Target: SCP2 domain-containing protein, from Candidatus Lokiarchaeota archaeon.

Target sequence: MDKKEFQVKMLFYLMLKSLDEIVKVDEELQEEMEDFKAKIQWKIGNFTGYQVFKDGKYSWVIDKEIEDPDVTMTIRDLDVAKDFFTGELDGTSAYMSGVLQIEGNLLLTMTYNSLAEYIIDYLKPLIEG

Starting binder, the first running best: DEEEEDEDDEFDKLFDIYKDLFDKLFEIYRIIKELMDDDEDDDKDKDKKKKKKKKKKLLQDILALLWAILKIFMKLVEEN

Here is the predicted structure of the unmutated complex.
């Protein structure tokens, strides 16, 4: 992979891994996830990975596609992906501007966006500082 | 005629190294969390809400440190 792809892939990995660790310790997030069931496919430039939410549990895989995803999220521009995964560009703004393309169940996407904003709030005091 | 090493292979190796570093830092987080639980057992049954808030703060600080380290590492890679 080239330098920009490396940077984006590391941010993608960190987002997937950080959520896994937050879910293990944050009871409020665990409660919000109990009713959330989704298979979310990501396509970031040339990278793939997916997230699975089921029965209050979260799992993830990088460099793989999942069969029959409920939602596919695509970001073609690696500079956009960098801003998205650092929290500088939120999911709603990215979707409304068209730089984040979403195919599938829009209701699941809205719920996922709420969960993602919860995670950004974890990082906000240090990102802004 | 020298064989040039592909830069793409270099970044693939860096990805694996950095991923391993992150996994180790999260292991350290888990150890610190367990140590904090032992210290707070001295004040049994006082404030579950305060304990939960401290653990949440610890996770926030560690995640922010990991993201800051990543940003520094990415900047160093950009500088060649």
């Amino acid at each position: 992979m080239d330098k920009k792809e490396f940077q984006v892939k590391m941010l993608f990995y960190l987002m997937l891994k950080s959520l896994d660790e937050i879910v293990k310790v944050d009871e409020e997030l665990q409660e919000e996830m109990e009713d959330f069931k989704a298979k979310i496919q990501w396509k970031i430039g040339n990278f793939t990975g997916y997230q699975v939410f089921k029965d209050g549990k979260y799992s993830w895989v990088i460099d793989k596609e999942i069969e029959d995803p409920d939602v596919t999220m695509t970001i073609r521009d690696l500079d956009v992906a960098k801003d998205f995964f650092t929290g500088e560009l939120d999911g709603t703004s990215a979707y409304m501007s068209g730089v984040l393309q979403i195919e599938g169940n829009l209701l699941l996407t809205m719920t996922y966006n709420s969960l993602a904003e919860y995670i950004i709030d974890y990082l906000k005091p240090l990102i802004e500082g | 005629d020298e064989e040039e090493e592909d830069e793409d292979d270099e970044f693939d190796k860096l990805f694996d190294i950095y991923k391993d570093l992150f996994d180790k830092l999260f292991e350290i987080y888990r150890i610190i969390k367990e140590l904090m639980d032992d210290d707070e057992d001295d004040d049994k049954d006082k404030d579950k809400k305060k304990k939960k808030k401290k653990k949440k703060k610890l996770l926030q600080d560690i995640l922010a440190l990991l993201w800051a380290i990543l940003k520094i590492f990415m900047k160093l890679v950009e500088e060649n």

Every structure and every binding effect described here is inferred by computation; none has been observed in an experiment.

In the first trial, the binder's second helix takes a single edit, methionine 74 to isoleucine. Both side chains are nonpolar, but isoleucine is branched and shorter. Does computed binding change?

Prediction: Computed binding stays about level, and the starting design remains the running best. Binder Met74 touches target Gln7 and Leu11, and its backbone hydrogen-bonds to Gln7. Ile74 keeps only the packing against Gln7. Since another nonpolar side chain takes over, the lost contacts may cost little.

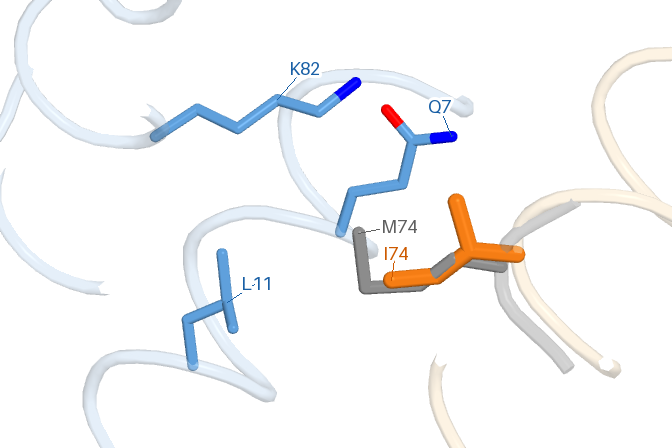
Methionine 74 to isoleucine on the binder, with the old side chain in gray, the new one in orange and target residues Gln7, Leu11 and Lys82 in blue. Here and below, any dashes link polar atoms that lie close in one sampled model; a bond that most other predictions lack is treated as absent in the text.

The second trial makes three edits together: phenylalanine 11 to leucine on the binder's first helix, and leucine 59 to tyrosine and alanine 64 to tyrosine on its second. What does the trio do?

Prediction: Computed binding is about the same, so none of the three is carried forward. In the running best, binder Phe11 packs against target Met1, Asp2, Lys3 and Phe6, Leu59 against Ile22 and Tyr122, and Ala64 against Leu126. The edited side chains are not placed reliably, so their new contacts cannot be read and the level result goes unexplained.

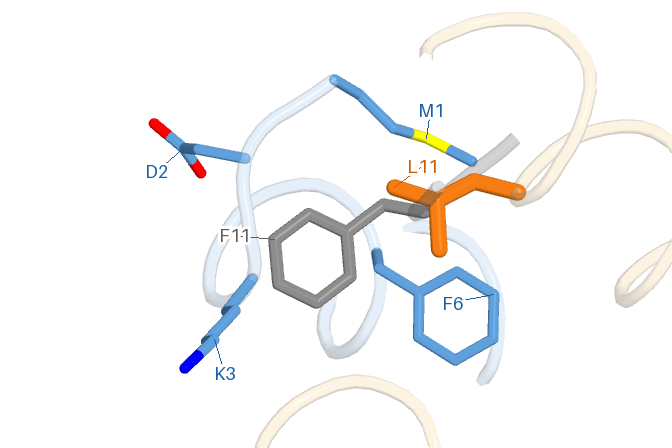
Phenylalanine 11 to leucine on the binder, shown with target residues Met1, Asp2, Lys3 and Phe6.

The third trial also combines three edits: phenylalanine 11 to glutamine and tyrosine 18 to methionine on the first helix, and methionine 74 to histidine on the second. Does the binder tolerate them?

Prediction: Computed binding goes down, and the running best stands. Phe11 covers target Met1, Asp2, Lys3 and Phe6; Tyr18 rests on Met10; Met74 meets Gln7 and Leu11. The model gives no dependable position for any replacement. Polar glutamine may be a poor stand-in for an aromatic ring beside Phe6, but the trial cannot say which edit does the harm.

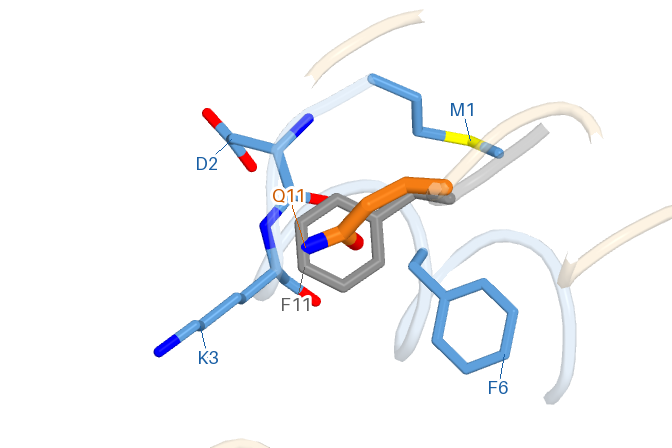
Phenylalanine 11 to glutamine on the binder, shown with target residues Met1, Asp2, Lys3 and Phe6.

Next come glutamate 7 to aspartate and lysine 19 to leucine on the first helix, with leucine 70 to asparagine on the second. One edit keeps a charge, one removes a charge, and one brings in a polar group. Where does the balance fall?

Prediction: It falls nearly even; computed binding barely moves and the running best is kept. Binder Glu7 only grazes target Met1, and Asp7 has no lasting contact. Residue 19 packs against Tyr13 either way. Leu70 touches Met10 and Leu11, while Asn70 keeps only Met10. Binder Met74 also gains contact with Lys82. With so much contact preserved, a small net effect seems reasonable.

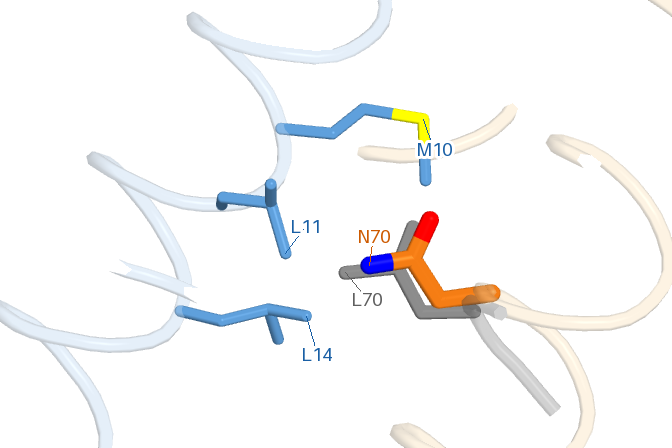
Leucine 70 to asparagine on the binder, shown with target residues Met10, Leu11 and Leu14.

The fifth trial isolates one position on the first helix: tyrosine 18 to arginine. What follows when a positive charge replaces an aromatic ring?

Prediction: Computed binding goes down, and Tyr18 stays in the running best. That tyrosine packs against target Met10. Arg18 has no trustworthy modelled position, so its own contacts are unknown. A likely reason for the drop is that a charged side chain suits nonpolar Met10 less well than a ring does.

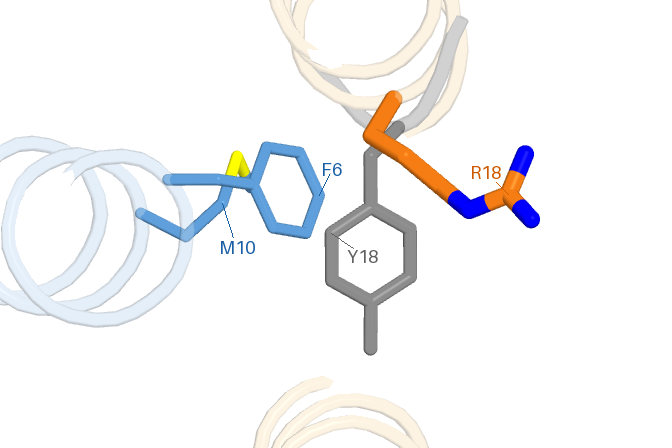
Tyrosine 18 to arginine on the binder, shown with target residues Phe6 and Met10.

Near the end of the second helix, the sixth trial changes glutamate 78 to tyrosine. Does it matter that the negative charge disappears?

Prediction: Not noticeably; computed binding is about unchanged, and the edit is not kept. Binder Glu78 packs against target Lys3 and Gln7, forms a salt bridge with Lys82, and hydrogen-bonds to Lys3 through its backbone. Neutral tyrosine cannot form that salt bridge, which suggests the bridge adds little to the computed result. Where Tyr78 settles is uncertain.

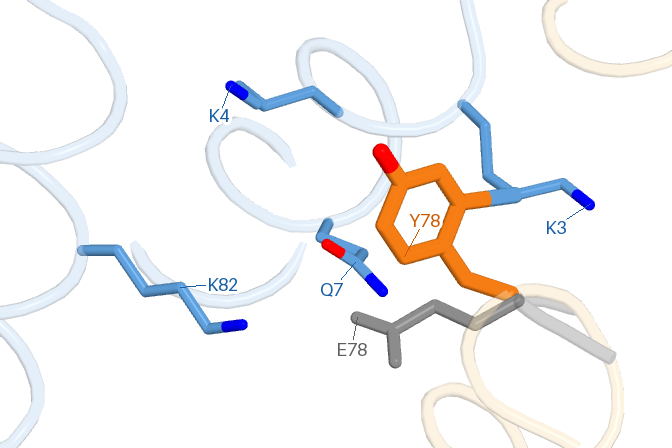
Glutamate 78 to tyrosine on the binder, shown with target residues Lys3, Lys4, Gln7 and Lys82.

Trial seven edits the far end of the first helix: lysine 33 to histidine. Will an aromatic ring in place of a long charged chain make a difference?

Prediction: Hardly any; computed binding remains level and Lys33 stays. The lysine makes only slight contact with target Val25, whereas His33 packs against it properly. One added contact with a small side chain may simply be too little to shift the prediction.

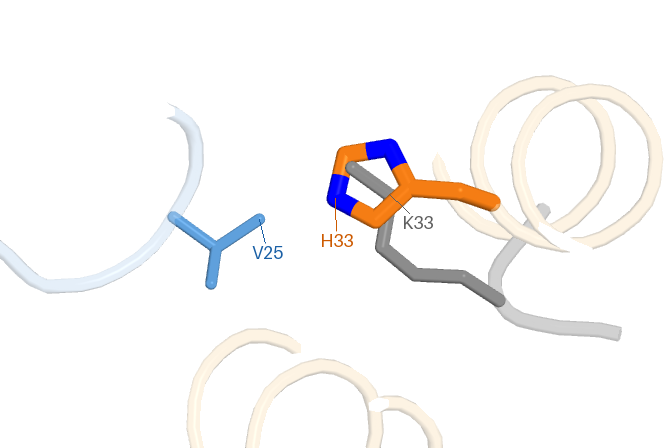
Lysine 33 to histidine on the binder, shown with target residue Val25.

In the eighth trial, leucine 63 to valine trims a nonpolar side chain on the second helix. Is the smaller one good enough?

Prediction: It appears to be, with computed binding about equal, though the running best keeps leucine. Binder Leu63 packs against target Ser18 and Ile22. Val63 instead touches Leu123 and Leu126. One nonpolar contact set replaces another, which may be why the result holds steady.

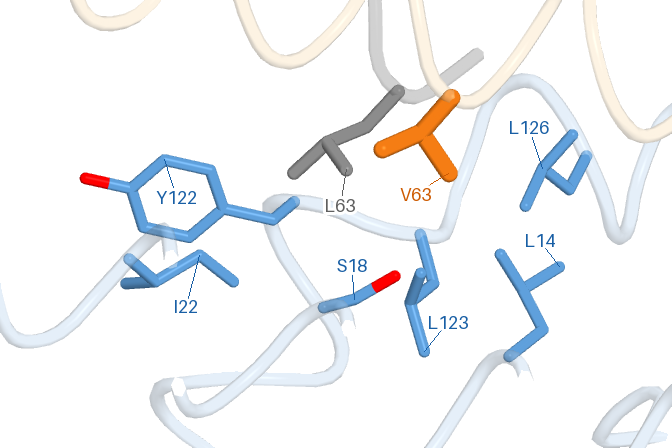
Leucine 63 to valine on the binder, shown with target residues Leu14, Ser18, Ile22, Tyr122, Leu123 and Leu126.

The ninth trial returns to the first helix for phenylalanine 26 to isoleucine, exchanging an aromatic ring for a smaller, branched chain. Which does the model favor?

Prediction: It favors isoleucine by a large margin: computed binding goes up strongly, and this edit is carried forward. Yet binder Phe26 packs against target Lys17 and Glu21, and Ile26 touches only Glu21. Elsewhere, Tyr18 gains Tyr13 and Phe22 gains Lys17, while Phe15 loses Met1. At Met1's backbone, Asp8 now hydrogen-bonds through its side chain rather than its backbone, and Asp12's hydrogen bond is gone. These mixed shifts do not clearly account for so large a gain.

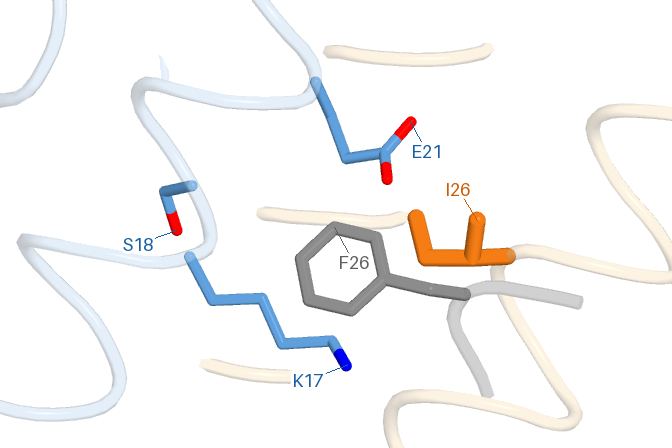
Phenylalanine 26 to isoleucine on the binder, shown with target residues Lys17, Ser18 and Glu21.

With Ile26 in place, the tenth trial changes lysine 52 to arginine on the second helix. Both are positively charged. Does it matter which one is there?

Prediction: Apparently not. Computed binding is about the same, and lysine remains. Binder Lys52 forms a salt bridge with target Glu27; Arg52 forms it too and also packs against that residue. The retained positive charge probably explains the steady result.

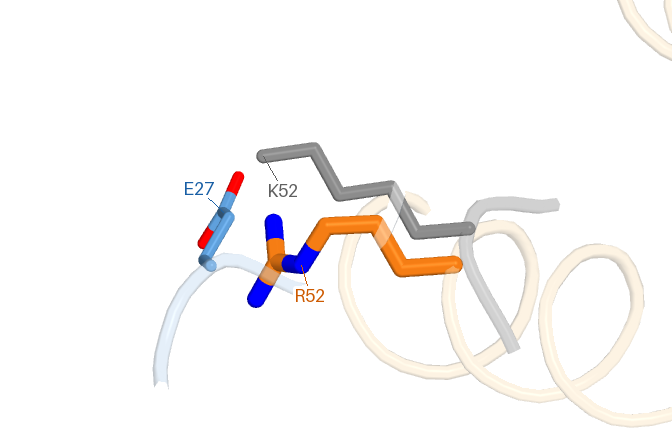
Lysine 52 to arginine on the binder, shown with target residue Glu27.

Three edits arrive together in the eleventh trial: phenylalanine 15 to tyrosine on the first helix, and leucine 70 to alanine and valine 77 to threonine on the second. Two add a hydroxyl group and one shrinks a side chain. What is the combined effect?

Prediction: Computed binding goes up, and all three join Ile26 in the running best. Binder Tyr15 keeps target Phe6, Lys9 and Met10, gains Met1 and loses Tyr13. Ala70 keeps Met10 but gives up Leu11 and Leu14. Thr77 still packs against Lys3 and Phe6 and adds a hydrogen bond with Gln7. Asp12's side chain regains its hydrogen bond to Met1's backbone, Trp67 gains Leu123 and Phe73 gains Phe6; hydrogen bonds from Asp8 to Met1 and Asn80 to Lys3 are lost. The new polar contact at Gln7 may help, but the credit cannot be divided.

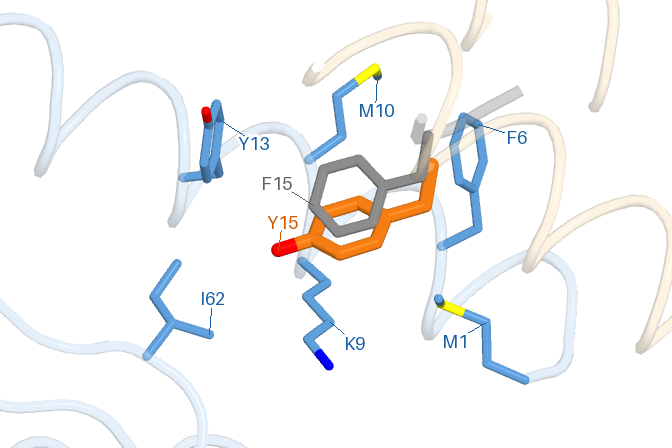
Phenylalanine 15 to tyrosine on the binder, shown with target residues Met1, Phe6, Lys9, Met10, Tyr13 and Ile62.

The twelfth trial changes aspartate 8 to asparagine near the start of the first helix, removing a negative charge while keeping the size similar. Is the charge needed?

Prediction: It seems not to be; computed binding stays about level, and aspartate is retained. Both Asp8 and Asn8 pack against target Met1. Their similar size may be what preserves that contact.

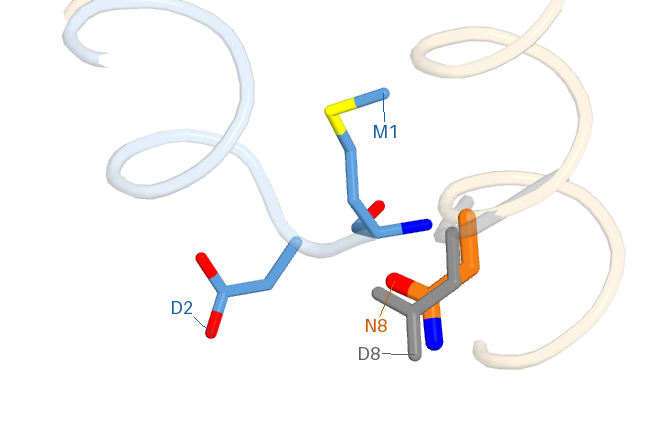
Aspartate 8 to asparagine on the binder, shown with target residues Met1 and Asp2.

Trial thirteen revisits position 26 with isoleucine 26 to leucine. If the chain stays nonpolar and non-aromatic, does its branching matter?

Prediction: Very little, since computed binding is about unchanged and Ile26 stays. Either side chain packs against target Glu21. The two are equal in size and both nonpolar, which fits the even result.

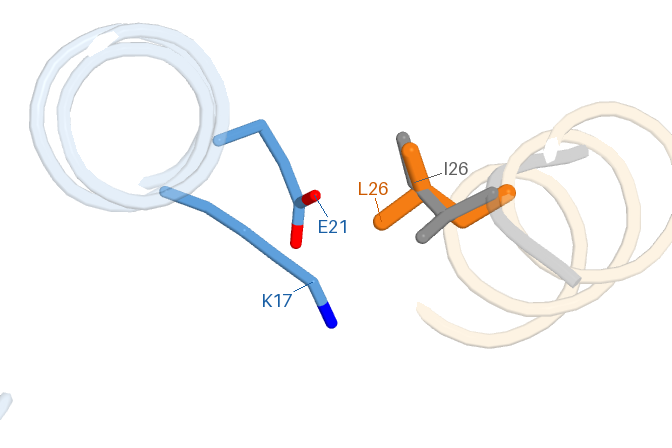
Isoleucine 26 to leucine on the binder, shown with target residues Lys17 and Glu21.

The next trial places three edits along the first helix: phenylalanine 11 to tryptophan, tyrosine 18 to leucine and phenylalanine 22 to glycine. How does the interface respond?

Prediction: Computed binding goes down sharply, and all three are dropped. Binder Trp11 holds the same target residues as Phe11: Met1, Asp2, Lys3 and Phe6. Leu18 keeps Met10 but loses Tyr13. Phe22 packs against Tyr13, Leu14 and Lys17, while Gly22 merely brushes Lys17. Small gains elsewhere, including a hydrogen bond from Trp67 to Ser18, do not offset the fall. Glycine's missing side chain is a plausible contributor, though the edits are not separated.

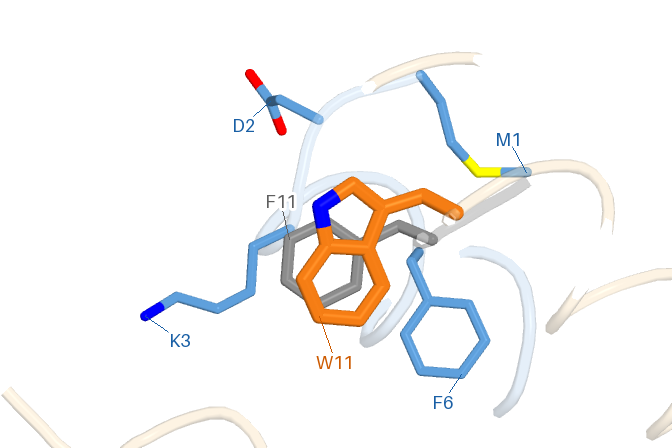
Phenylalanine 11 to tryptophan on the binder, shown with target residues Met1, Asp2, Lys3 and Phe6.

In the fifteenth trial, tyrosine 18 to tryptophan and phenylalanine 22 to leucine alter the first helix, and leucine 59 to isoleucine alters the second. Every replacement is largely nonpolar. Is that enough?

Prediction: No; computed binding again goes down by a large amount, and the running best is unchanged. Binder Trp18 keeps target Met10 and Tyr13 and adds Leu14. Leu22 retains Leu14 but loses Tyr13 and Lys17. Ile59 keeps Glu21, gives up Ile22 and Tyr122, and picks up Val25. Losing the aromatic ring at position 22 may contribute, but the blame is shared among three edits.

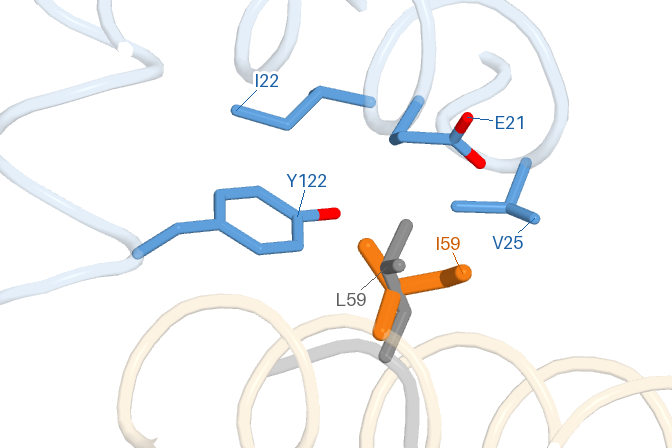
Leucine 59 to isoleucine on the binder, shown with target residues Glu21, Ile22, Val25 and Tyr122.

The sixteenth trial makes three edits on the second helix: lysine 56 to alanine, lysine 57 to aspartate and leucine 63 to phenylalanine. Can a larger nonpolar side chain make up for two lost positive charges?

Prediction: Not here. Computed binding goes down greatly, and none of the edits is kept. Binder Lys56 forms a salt bridge with target Asp26; Ala56 just skims Tyr122. Residue 57 has no lasting contact before or after. Phe63 keeps Ser18, Ile22 and Tyr122 and adds Leu123. The lost charge pairing with Asp26 may matter, but this trial does not isolate it.

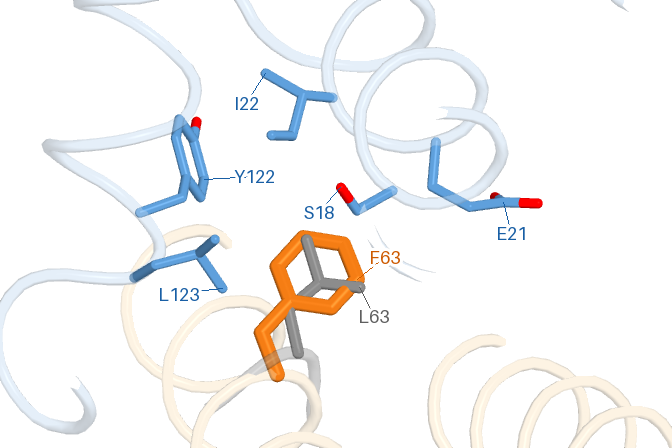
Leucine 63 to phenylalanine on the binder, shown with target residues Ser18, Glu21, Ile22, Tyr122 and Leu123.

The overall best is therefore the design from the eleventh trial, carrying Tyr15, Ile26, Ala70 and Thr77. Its computed binding is far better than the starting design's.

Final binder: DEEEEDEDDEFDKLYDIYKDLFDKLIEIYRIIKELMDDDEDDDKDKDKKKKKKKKKKLLQDILALLWAIAKIFMKLTEEN

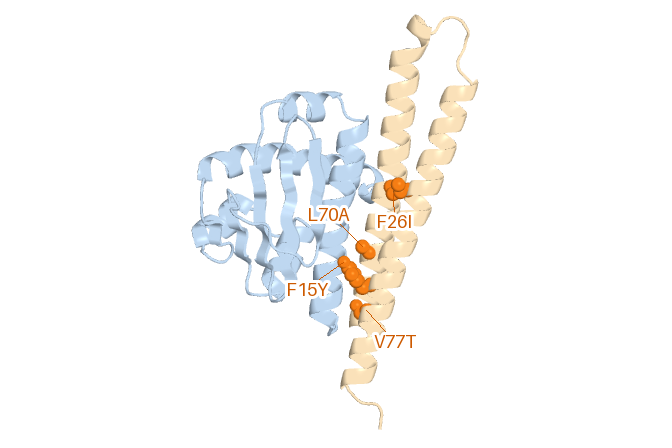
The whole final complex, with the target in pale blue, the binder in pale orange and the side chains that differ from the start as orange spheres.

What does this target want from a binder? The predictions favor two helices that bring nonpolar and aromatic side chains to target Phe6, Met10, Tyr13, Leu14, Ile22 and Tyr122, with charged partners around them. On the first helix, they favor keeping Tyr18: arginine alone lowers computed binding, and methionine, leucine and tryptophan appear only in losing combinations. Phe22 also looks worth keeping, since glycine and leucine both occur in heavy losses, though never alone. At position 26, a branched nonpolar chain, isoleucine or leucine, is favored over phenylalanine.

Tyr15, Ala70 and Thr77 are favored as a set, with their separate shares unknown. Phe11 is a sound default, but leucine sits in a level combination and the evidence against glutamine and tryptophan is mixed with other edits. On the second helix, position 63 accepts leucine or valine, and position 52 accepts lysine or arginine opposite Glu27. Keeping Lys56 opposite Asp26 is prudent but unproven. Positions 8, 33 and 78 tolerate the single edits tried. What to avoid, above all, is a positive charge at position 18; more tentatively, avoid losing the ring at position 22.